Nanobody design against a Nitrospina BON domain-containing protein

The target is a BON domain-containing protein from Nitrospina: MLRWMSCALLTIALLLPVSTYARELRQPWQILIDSVTYLRGLPEVAWVRVEGHHVLIGWTEPPRRFRAINLTAAKYASRALPKEEVHIVSLRANQDEWHPGSDEPSLCTTAAIKGEIIKTNC

The starting nanobody, numbered sequentially like the target, is: QVQLVESGGGLVRTGGSLRLSCAASGSISSINSIKWYRQAPGLQREWIATIRASGKPFYASSVEGRFTGSRENEETVYLYLNNLEPEDTAVYYCEVFDRSNGLAYWGQGTQVTVSS

Co-folded model of the target and the binder:
């Protein structure tokens, strides 16, 4: 009796919950990239990169509307990752080694949380 | 859909030169730029150049002055790699972004190896 019941209980308990739960979660950087993927389709954008909660946009030749594009991206990205303050940094394409904390100025930066702009110089 | 083929990679010595090509097939009327990336073993993919539809090139700081991009026609671009260094060793990819469906397309890549 005991040996038959012990085998059934151990098999059921060890196999079920963890892998199914983990499949439905995306990482924060993945959520950020997905929220701004449309930027890669803009002809003036050379590259888009994420570092922490910063989205970095490398512009070939920034169009007049690039400041408005930056503001809009900040709203979208911060809605997609609503627990975090998100920063959208516009850079020239050759500022590809720029990081948060660099002395070299960006073209402009916008900070937003939950779709609301906190601070911008765009 | 668009298919991309990179070619022209090989083994060269430090200071050597190579010409990479990227050939696209299929419908490319919705493609507005062709981009070059490279990936060294164990590193993230790195943007190195963009060739606009006009043919105007833009470069990453690490390759500016050494690499030259040009557009042969609507389906083919070249990347000239000059004064190569061991740090340029990587698989080189071209990418297009199809605006009509929101998808990026990459070729298989071409290996560049620079020996000291």
């Amino acid at each position: 009796m005991l040996r038959w019941m012990s085998c059934a209980l151990l098999t059921i308990a060890l196999l079920l919950p963890v892998s199914t739960y983990a499949r439905e979660l995306r990482q924060p950087w993945q959520i950020l990239i997905d929220s701004v993927t449309y930027l890669r389709g803009l002809p003036e954008v050379a590259w888009v990169r994420v570092e922490g909660h910063h989205v970095l946009i490398g512009w070939t030749e920034p169009p007049r509307r690039f400041r408005a594009i930056n503001l809009t991206a900040a709203k979208y990205a911060s809605r997609a990752l609503p627990k975090e303050e998100v920063h959208i940094v516009s850079l020239r394409a050759n500022q590809d080694e720029w990081h948060p904390g660099s002395d070299e100025p960006s073209l402009c930066t916008t900070a937003a949380i939950k779709g609301e702009i906190i601070k911008t110089n765009c | 859909q668009v298919q991309l083929v990179e070619s022209g990679g090989g083994l060269v010595r430090t200071g050597g030169s190579l010409r990479l090509s990227c050939a696209a097939s299929g419908s490319i009327s919705s493609i507005n730029s062709i981009k070059w990336y490279r990936q060294a073993p164990g590193l993230q993919r790195e943007w190195i150049a963009t060739i606009r539809a006009s043919g105007k090139p833009f470069y990453a700081s690490s390759v500016e002055g050494r690499f030259t991009g040009s557009r042969e026609n609507e389906e083919t671009v070249y990347l000239y790699l000059n004064n190569l260094e061991p740090e340029d060793t990587a698989v080189y990819y071209c990418e297009v972004f199809d605006r009509s469906n929101g998808l990026a397309y990459w070729g298989q890549g071409t290996q560049v190896t620079v020996s000291s």

All structures and binding effects described here are predicted by computation, not measured in a laboratory.

The first mutant is F58L. In the starting design, our template, F58 of CDR2 rests against the target loop residues T60 and E61. With this swap, binding drops sharply, per the model. No reliable binding pose emerges. Leucine is still hydrophobic, so the flat aromatic face is probably what is missed.

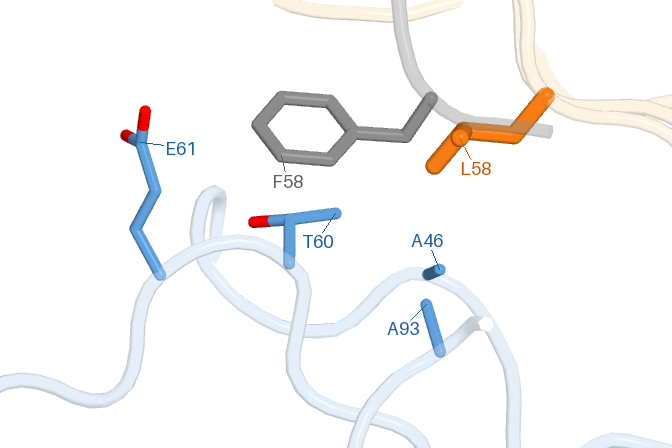
F58L near target A46, T60, E61 and A93, with the old side chain gray, the new one orange and target residues blue. Each close-up shows one of several predicted models, with close polar atoms joined by dashes; the text follows the consensus of the predictions, so the two can differ.

Next is S33F+K56H. S33 in CDR1 only grazes target P43, while K56 in CDR2 lies against target E61 and forms a salt bridge with it. Assuming the binder acquires both swaps, the predicted complex is much less stable. Its geometry is uncertain. Phenylalanine may crowd the P43 loop, and mostly neutral histidine is a poor partner for glutamate, but the effects cannot be separated.

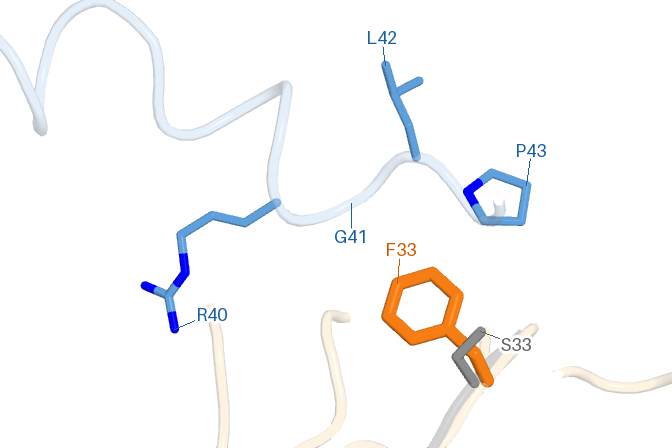
S33F beside target R40, G41, L42 and P43.

F58H puts a smaller, polar ring in place of the phenyl that contacts target T60 and E61. This swap is predicted to disfavor binding. The pose is again unreliable, though the penalty is milder than with leucine, perhaps because histidine keeps a flat ring.

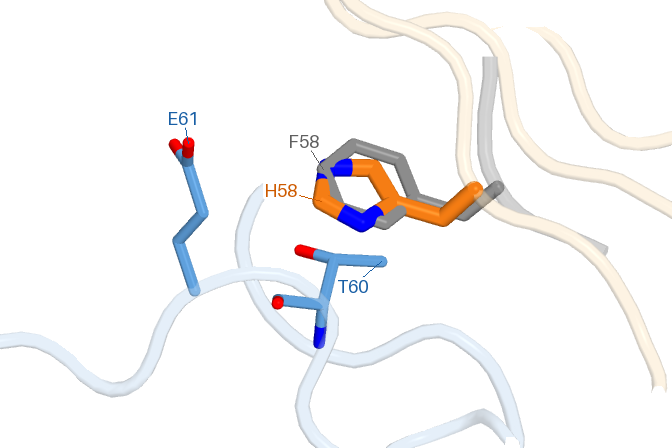
F58H with target T60 and E61.

F58S replaces that same phenyl, next to target T60 and E61, with a small hydroxyl side chain. Modelled binding falls steeply. The binder has no dependable placement, and serine is probably too short to cover the loop.

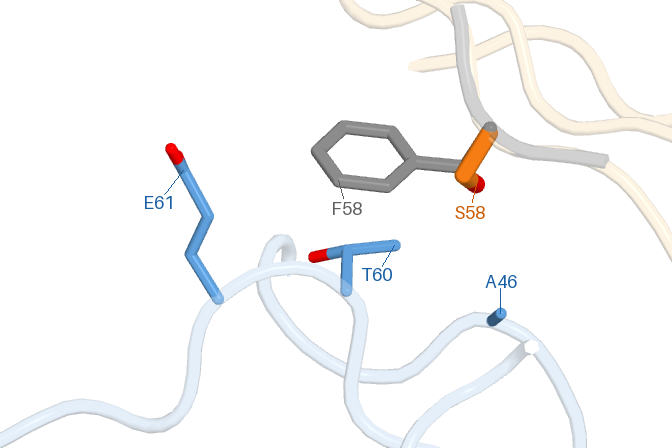
F58S near target A46, T60 and E61.

K35F changes a CDR1 lysine that hydrogen bonds to the backbone of target R40, near the end of a helix. With this swap, the complex is expected to be far less stable. No trustworthy pose is found. A backbone carbonyl needs a hydrogen bond donor, which a phenyl ring cannot supply.

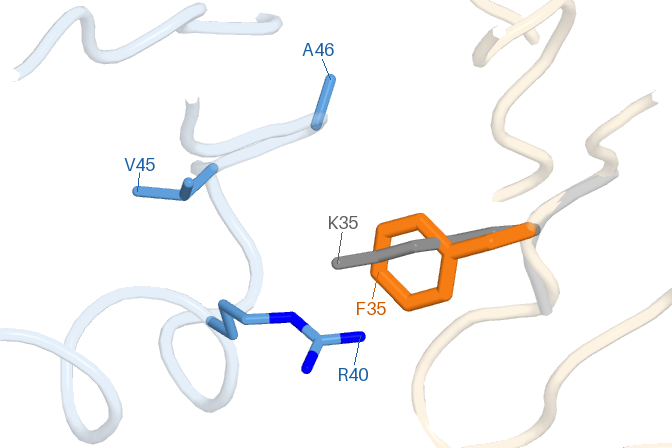
K35F with target R40, V45 and A46.

E95Q alters the CDR3 glutamate that forms a salt bridge with target R40. The swap strongly disfavors binding in the prediction. The model cannot settle on a complex. Glutamine has almost the same shape as glutamate, so the negative charge is the likely requirement.

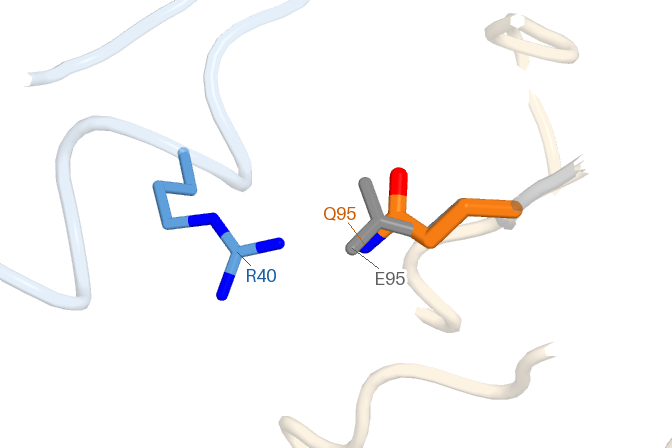
E95Q opposite target R40.

K35L substitutes a branched hydrocarbon for the lysine that bonds to the target's R40 backbone. Computed binding drops a long way. The pose is undefined here too. Two differently shaped hydrophobic residues give the same result, which suggests that the lysine's charged, hydrogen-bonding tip matters.

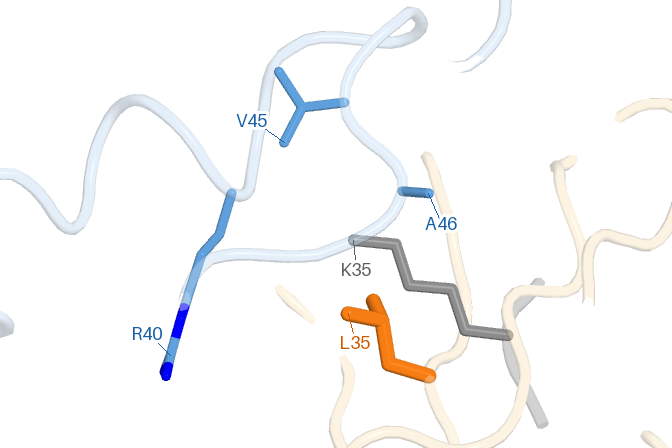
K35L beside target R40, V45 and A46.

F97S changes a CDR3 ring that lies on the target helix at T37, R40 and G41. Given this swap, the predicted complex is much less stable. No clear pose remains. Serine may be too polar for this patch, although one swap cannot distinguish polarity from size or an effect on CDR3 shape.

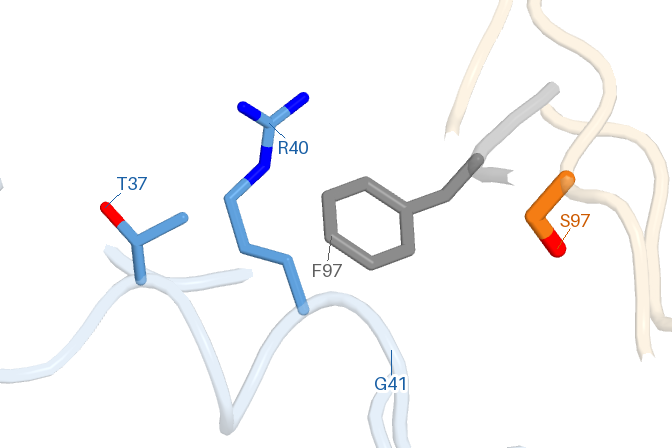
F97S near target T37, R40 and G41.

R52L concerns a CDR2 arginine that contacts target P43 and E44, hydrogen bonds to T60 and the P43 backbone, and forms a salt bridge with E61. The swap is predicted to favor binding, and this mutant becomes the template. L52 simply rests on target E61, and binder T50 now reaches target T60. The contacts alone do not explain the gain. Possibly the arginine's bonds never repaid the cost of stripping away its water and fixing its long side chain in place.

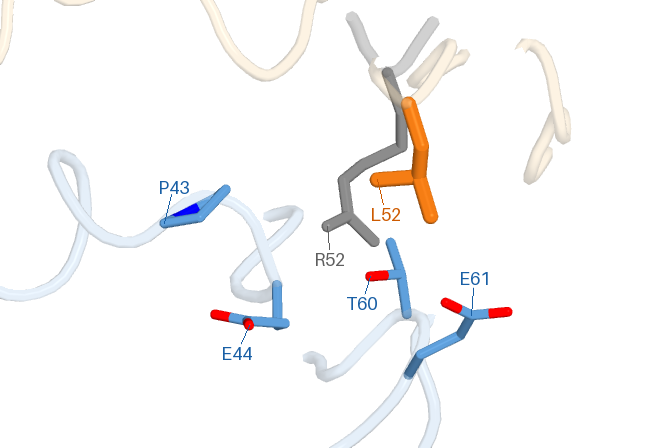
R52L among target P43, E44, T60 and E61.

E95Y puts an aromatic residue where the binder's glutamate pairs with target R40. Binding drops heavily, per the model, so the R52L template stays. The mutant yields no credible pose. As with glutamine, the lost charge is the likely cause, and a ring that could stack on arginine seems no substitute.

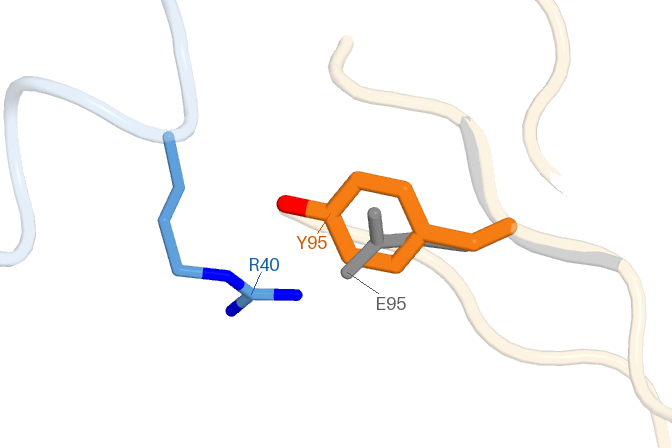
E95Y facing target R40.

T50I+F58L changes two CDR2 residues: T50 touches target T60, and F58 touches T60 and E61. With both swaps, the modelled complex is far less stable. Both new residues contact T60, but the binder shifts. Its K35 bonds to the target's L42 backbone and its Q44 meets target W29 and V50, while binder N32, W47 and L52 lose target P43, A93 and E61, respectively. F58L was already costly alone, so we cannot judge T50I.

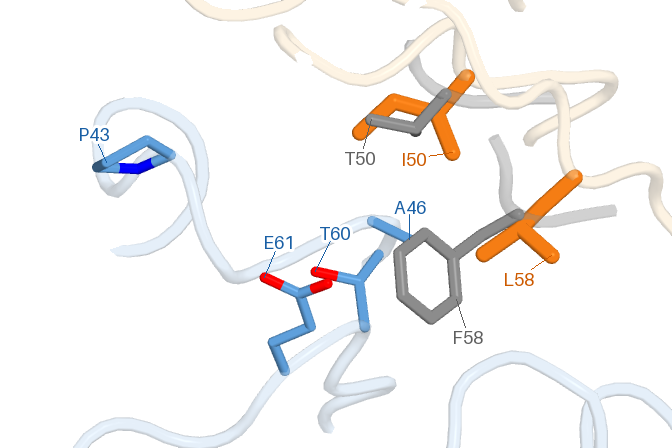
T50I+F58L near target P43, A46, T60 and E61.

In S33G+L52F, the old serine skims target P43 and the old leucine leans on target E61. Together the swaps strongly disfavor predicted binding. G33 makes no lasting contact, and F52 lies on target P43 and T60. Binder T50 trades target T60 for a bond to the A46 backbone, but binder K35 loses its bond to the target's V45 backbone and F58 leaves E61. The larger ring may disturb the fit, or glycine may loosen CDR1.

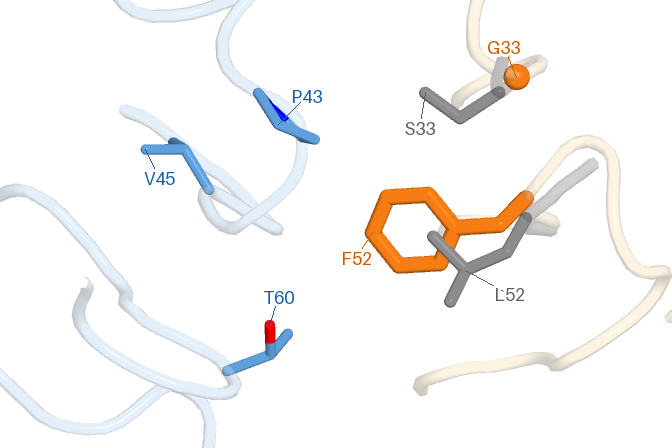
S33G+L52F with target P43, V45 and T60.

K35Y+F97I replaces the lysine, which in this template bonds to the target's V45 backbone, and the phenylalanine lying on target R40 and G41. Modelled binding falls sharply. There is no reliable pose to inspect. The result agrees with the earlier losses of K35 and says little about isoleucine at 97.

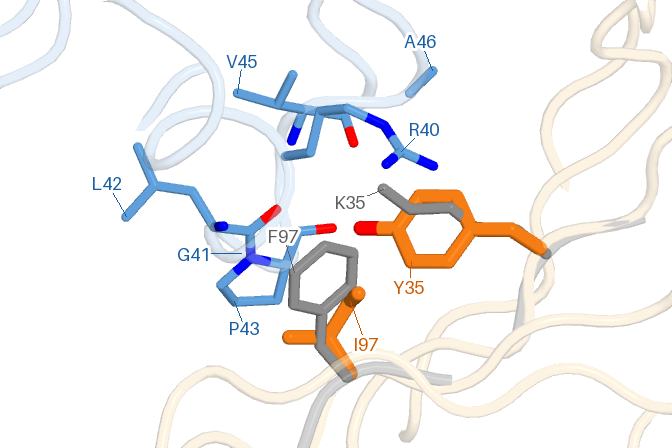
K35Y+F97I along target R40, G41, L42, P43, V45 and A46.

S33Q lengthens the CDR1 residue that just brushes target P43. Assuming the binder acquires it, the complex is predicted to be more stable, and we carry S33Q forward with R52L. Q33 rests on P43 and hydrogen bonds to the target backbone at L42, P43 and V45. An amide both donates and accepts hydrogen bonds, and glutamine probably has the reach that serine lacks. The gain comes even though binder K35 loses its V45 bond and sits near the like charge of target R40.

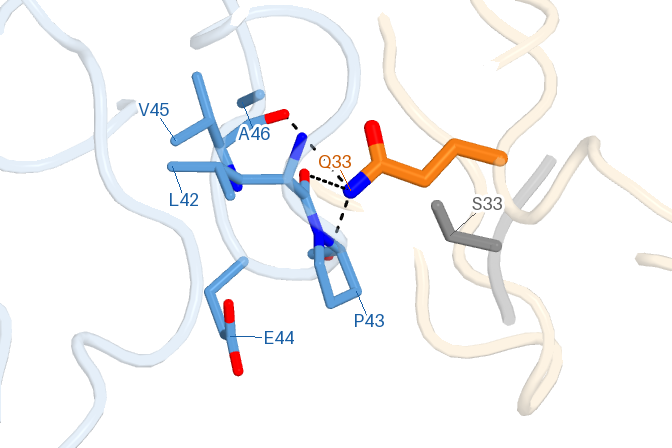
S33Q beside the target loop from L42 to A46.

F58Y adds a hydroxyl to the ring that now contacts target T60, E61 and A93. Its predicted influence on binding is roughly neutral, and the template keeps F58. Y58 still lies on T60 and A93 and hydrogen bonds to E61, while binder S61 gains a bond to the target's N94 backbone. The shared six-membered ring seems to do the work; the new bonds may merely replace bonds to water.

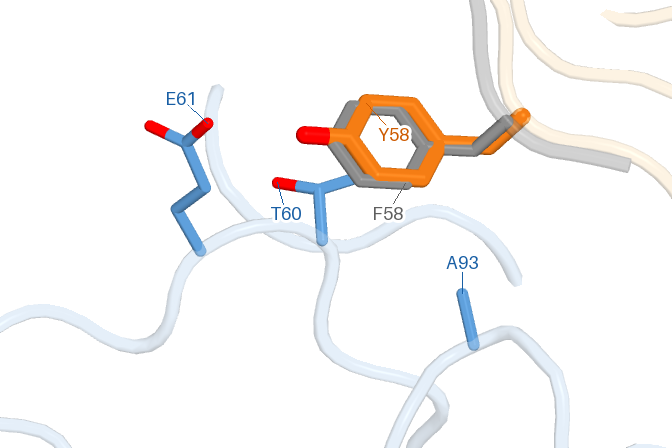
F58Y with target T60, E61 and A93.

F97A+R99P changes two CDR3 residues: F97 covers target T37, R40 and G41, and R99 touches G41. Binding rises, per the model, and both swaps join the template. A97 contacts only R40, P99 scarcely reaches G41, and binder K35 regains its bond to the target's V45 backbone. A large ring at 97 is thus dispensable in this setting. Proline may stiffen CDR3, or removing the arginine may ease repulsion from target R40, but neither swap can be credited separately.

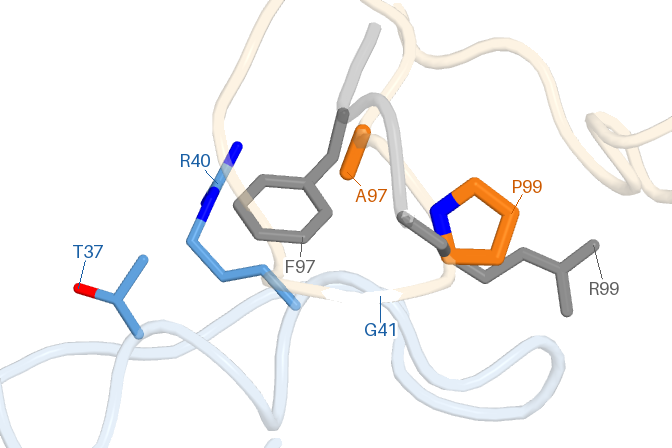
F97A+R99P near target T37, R40 and G41.

G102Y adds a side chain at a CDR3 glycine that lies lightly against target T37, Y38, R40 and G41. With it, the predicted complex is much less stable. Y102 contacts target Y38, and binder Y37, T50 and S61 pick up contacts, but Q33 loses its bonds to the target backbone at L42 and V45. The added bulk probably pushes the binder out of its preferred fit.

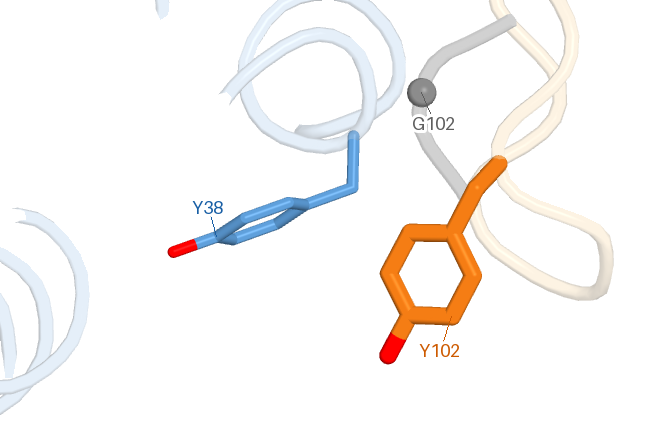
G102Y next to target Y38.

K56F puts a phenyl ring in place of the CDR2 lysine that pairs with target E61. This swap disfavors binding in the model. F56 has no persistent target contact, and the binder adopts a different pose. The salt bridge may help to orient CDR2.

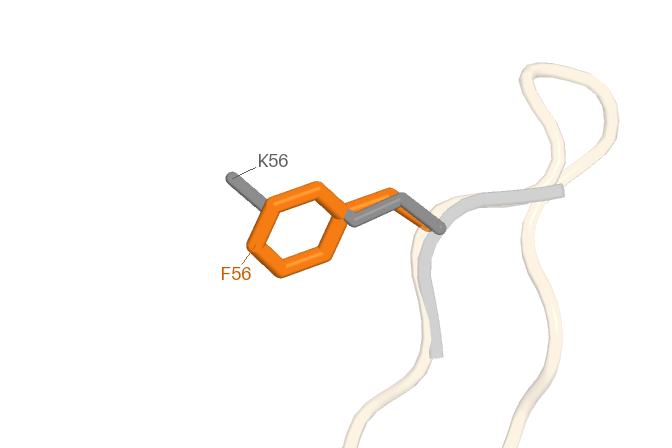
A close-up of K56F, with no target residue near enough to be drawn.

K56R+P99H changes the lysine paired with target E61 and the proline at the edge of target G41. Computed binding drops steeply. R56 keeps the salt bridge and H99 contacts target P43, but binder L52 loses target T60 and A97 loses R40. Since the charge at 56 is preserved, giving up the proline is a plausible cause, though arginine's different shape could also contribute.

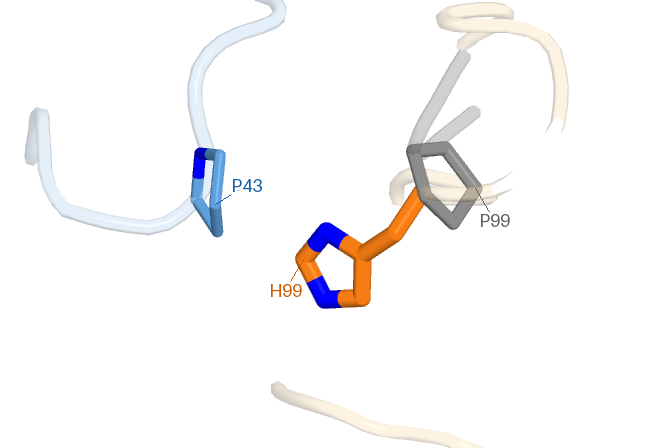
P99H beside target P43.

The best design carries S33Q+R52L+F97A+R99P. It is predicted to bind far better than the starting nanobody, in a confidently modelled pose, and its sequence is: QVQLVESGGGLVRTGGSLRLSCAASGSISSINQIKWYRQAPGLQREWIATILASGKPFYASSVEGRFTGSRENEETVYLYLNNLEPEDTAVYYCEVADPSNGLAYWGQGTQVTVSS

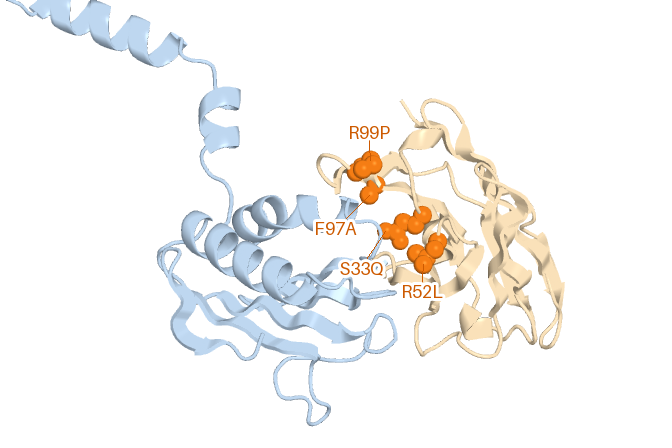
The final complex, with the target pale blue, the binder pale orange and the side chains that differ from the start as orange spheres.

For this target, the predictions favor polar side chains that reach the exposed backbone from L42 to A46. Binder Q33 bonds to L42, P43 and V45, and K35 to V45 and A46, with N32 resting on P43. They also favor an opposite charge for two target residues: binder E95 for R40, and binder K56 for E61.

Against the target's T60 and E61 loop, the model prefers phenylalanine or tyrosine at binder position 58, and leucine over arginine at 52. Along the target helix it prefers a compact CDR3, with A97 and P99 as a pair and glycine at 102. The framework completes the predicted interface, though these positions were never varied: binder Y37 bonds to target R40, binder W47 lies on target A46, W47, A93 and D96, and binder S61 bonds to target D96 and E97.

The predictions argue against hydrophobic replacements for K35, removing the charge at 95 or 56, leucine, serine or histidine at 58, serine at 97, and a bulky ring at 102. Extra contacts are no guarantee of a predicted gain, especially when they come at the expense of the hydrogen bonds to the target's backbone.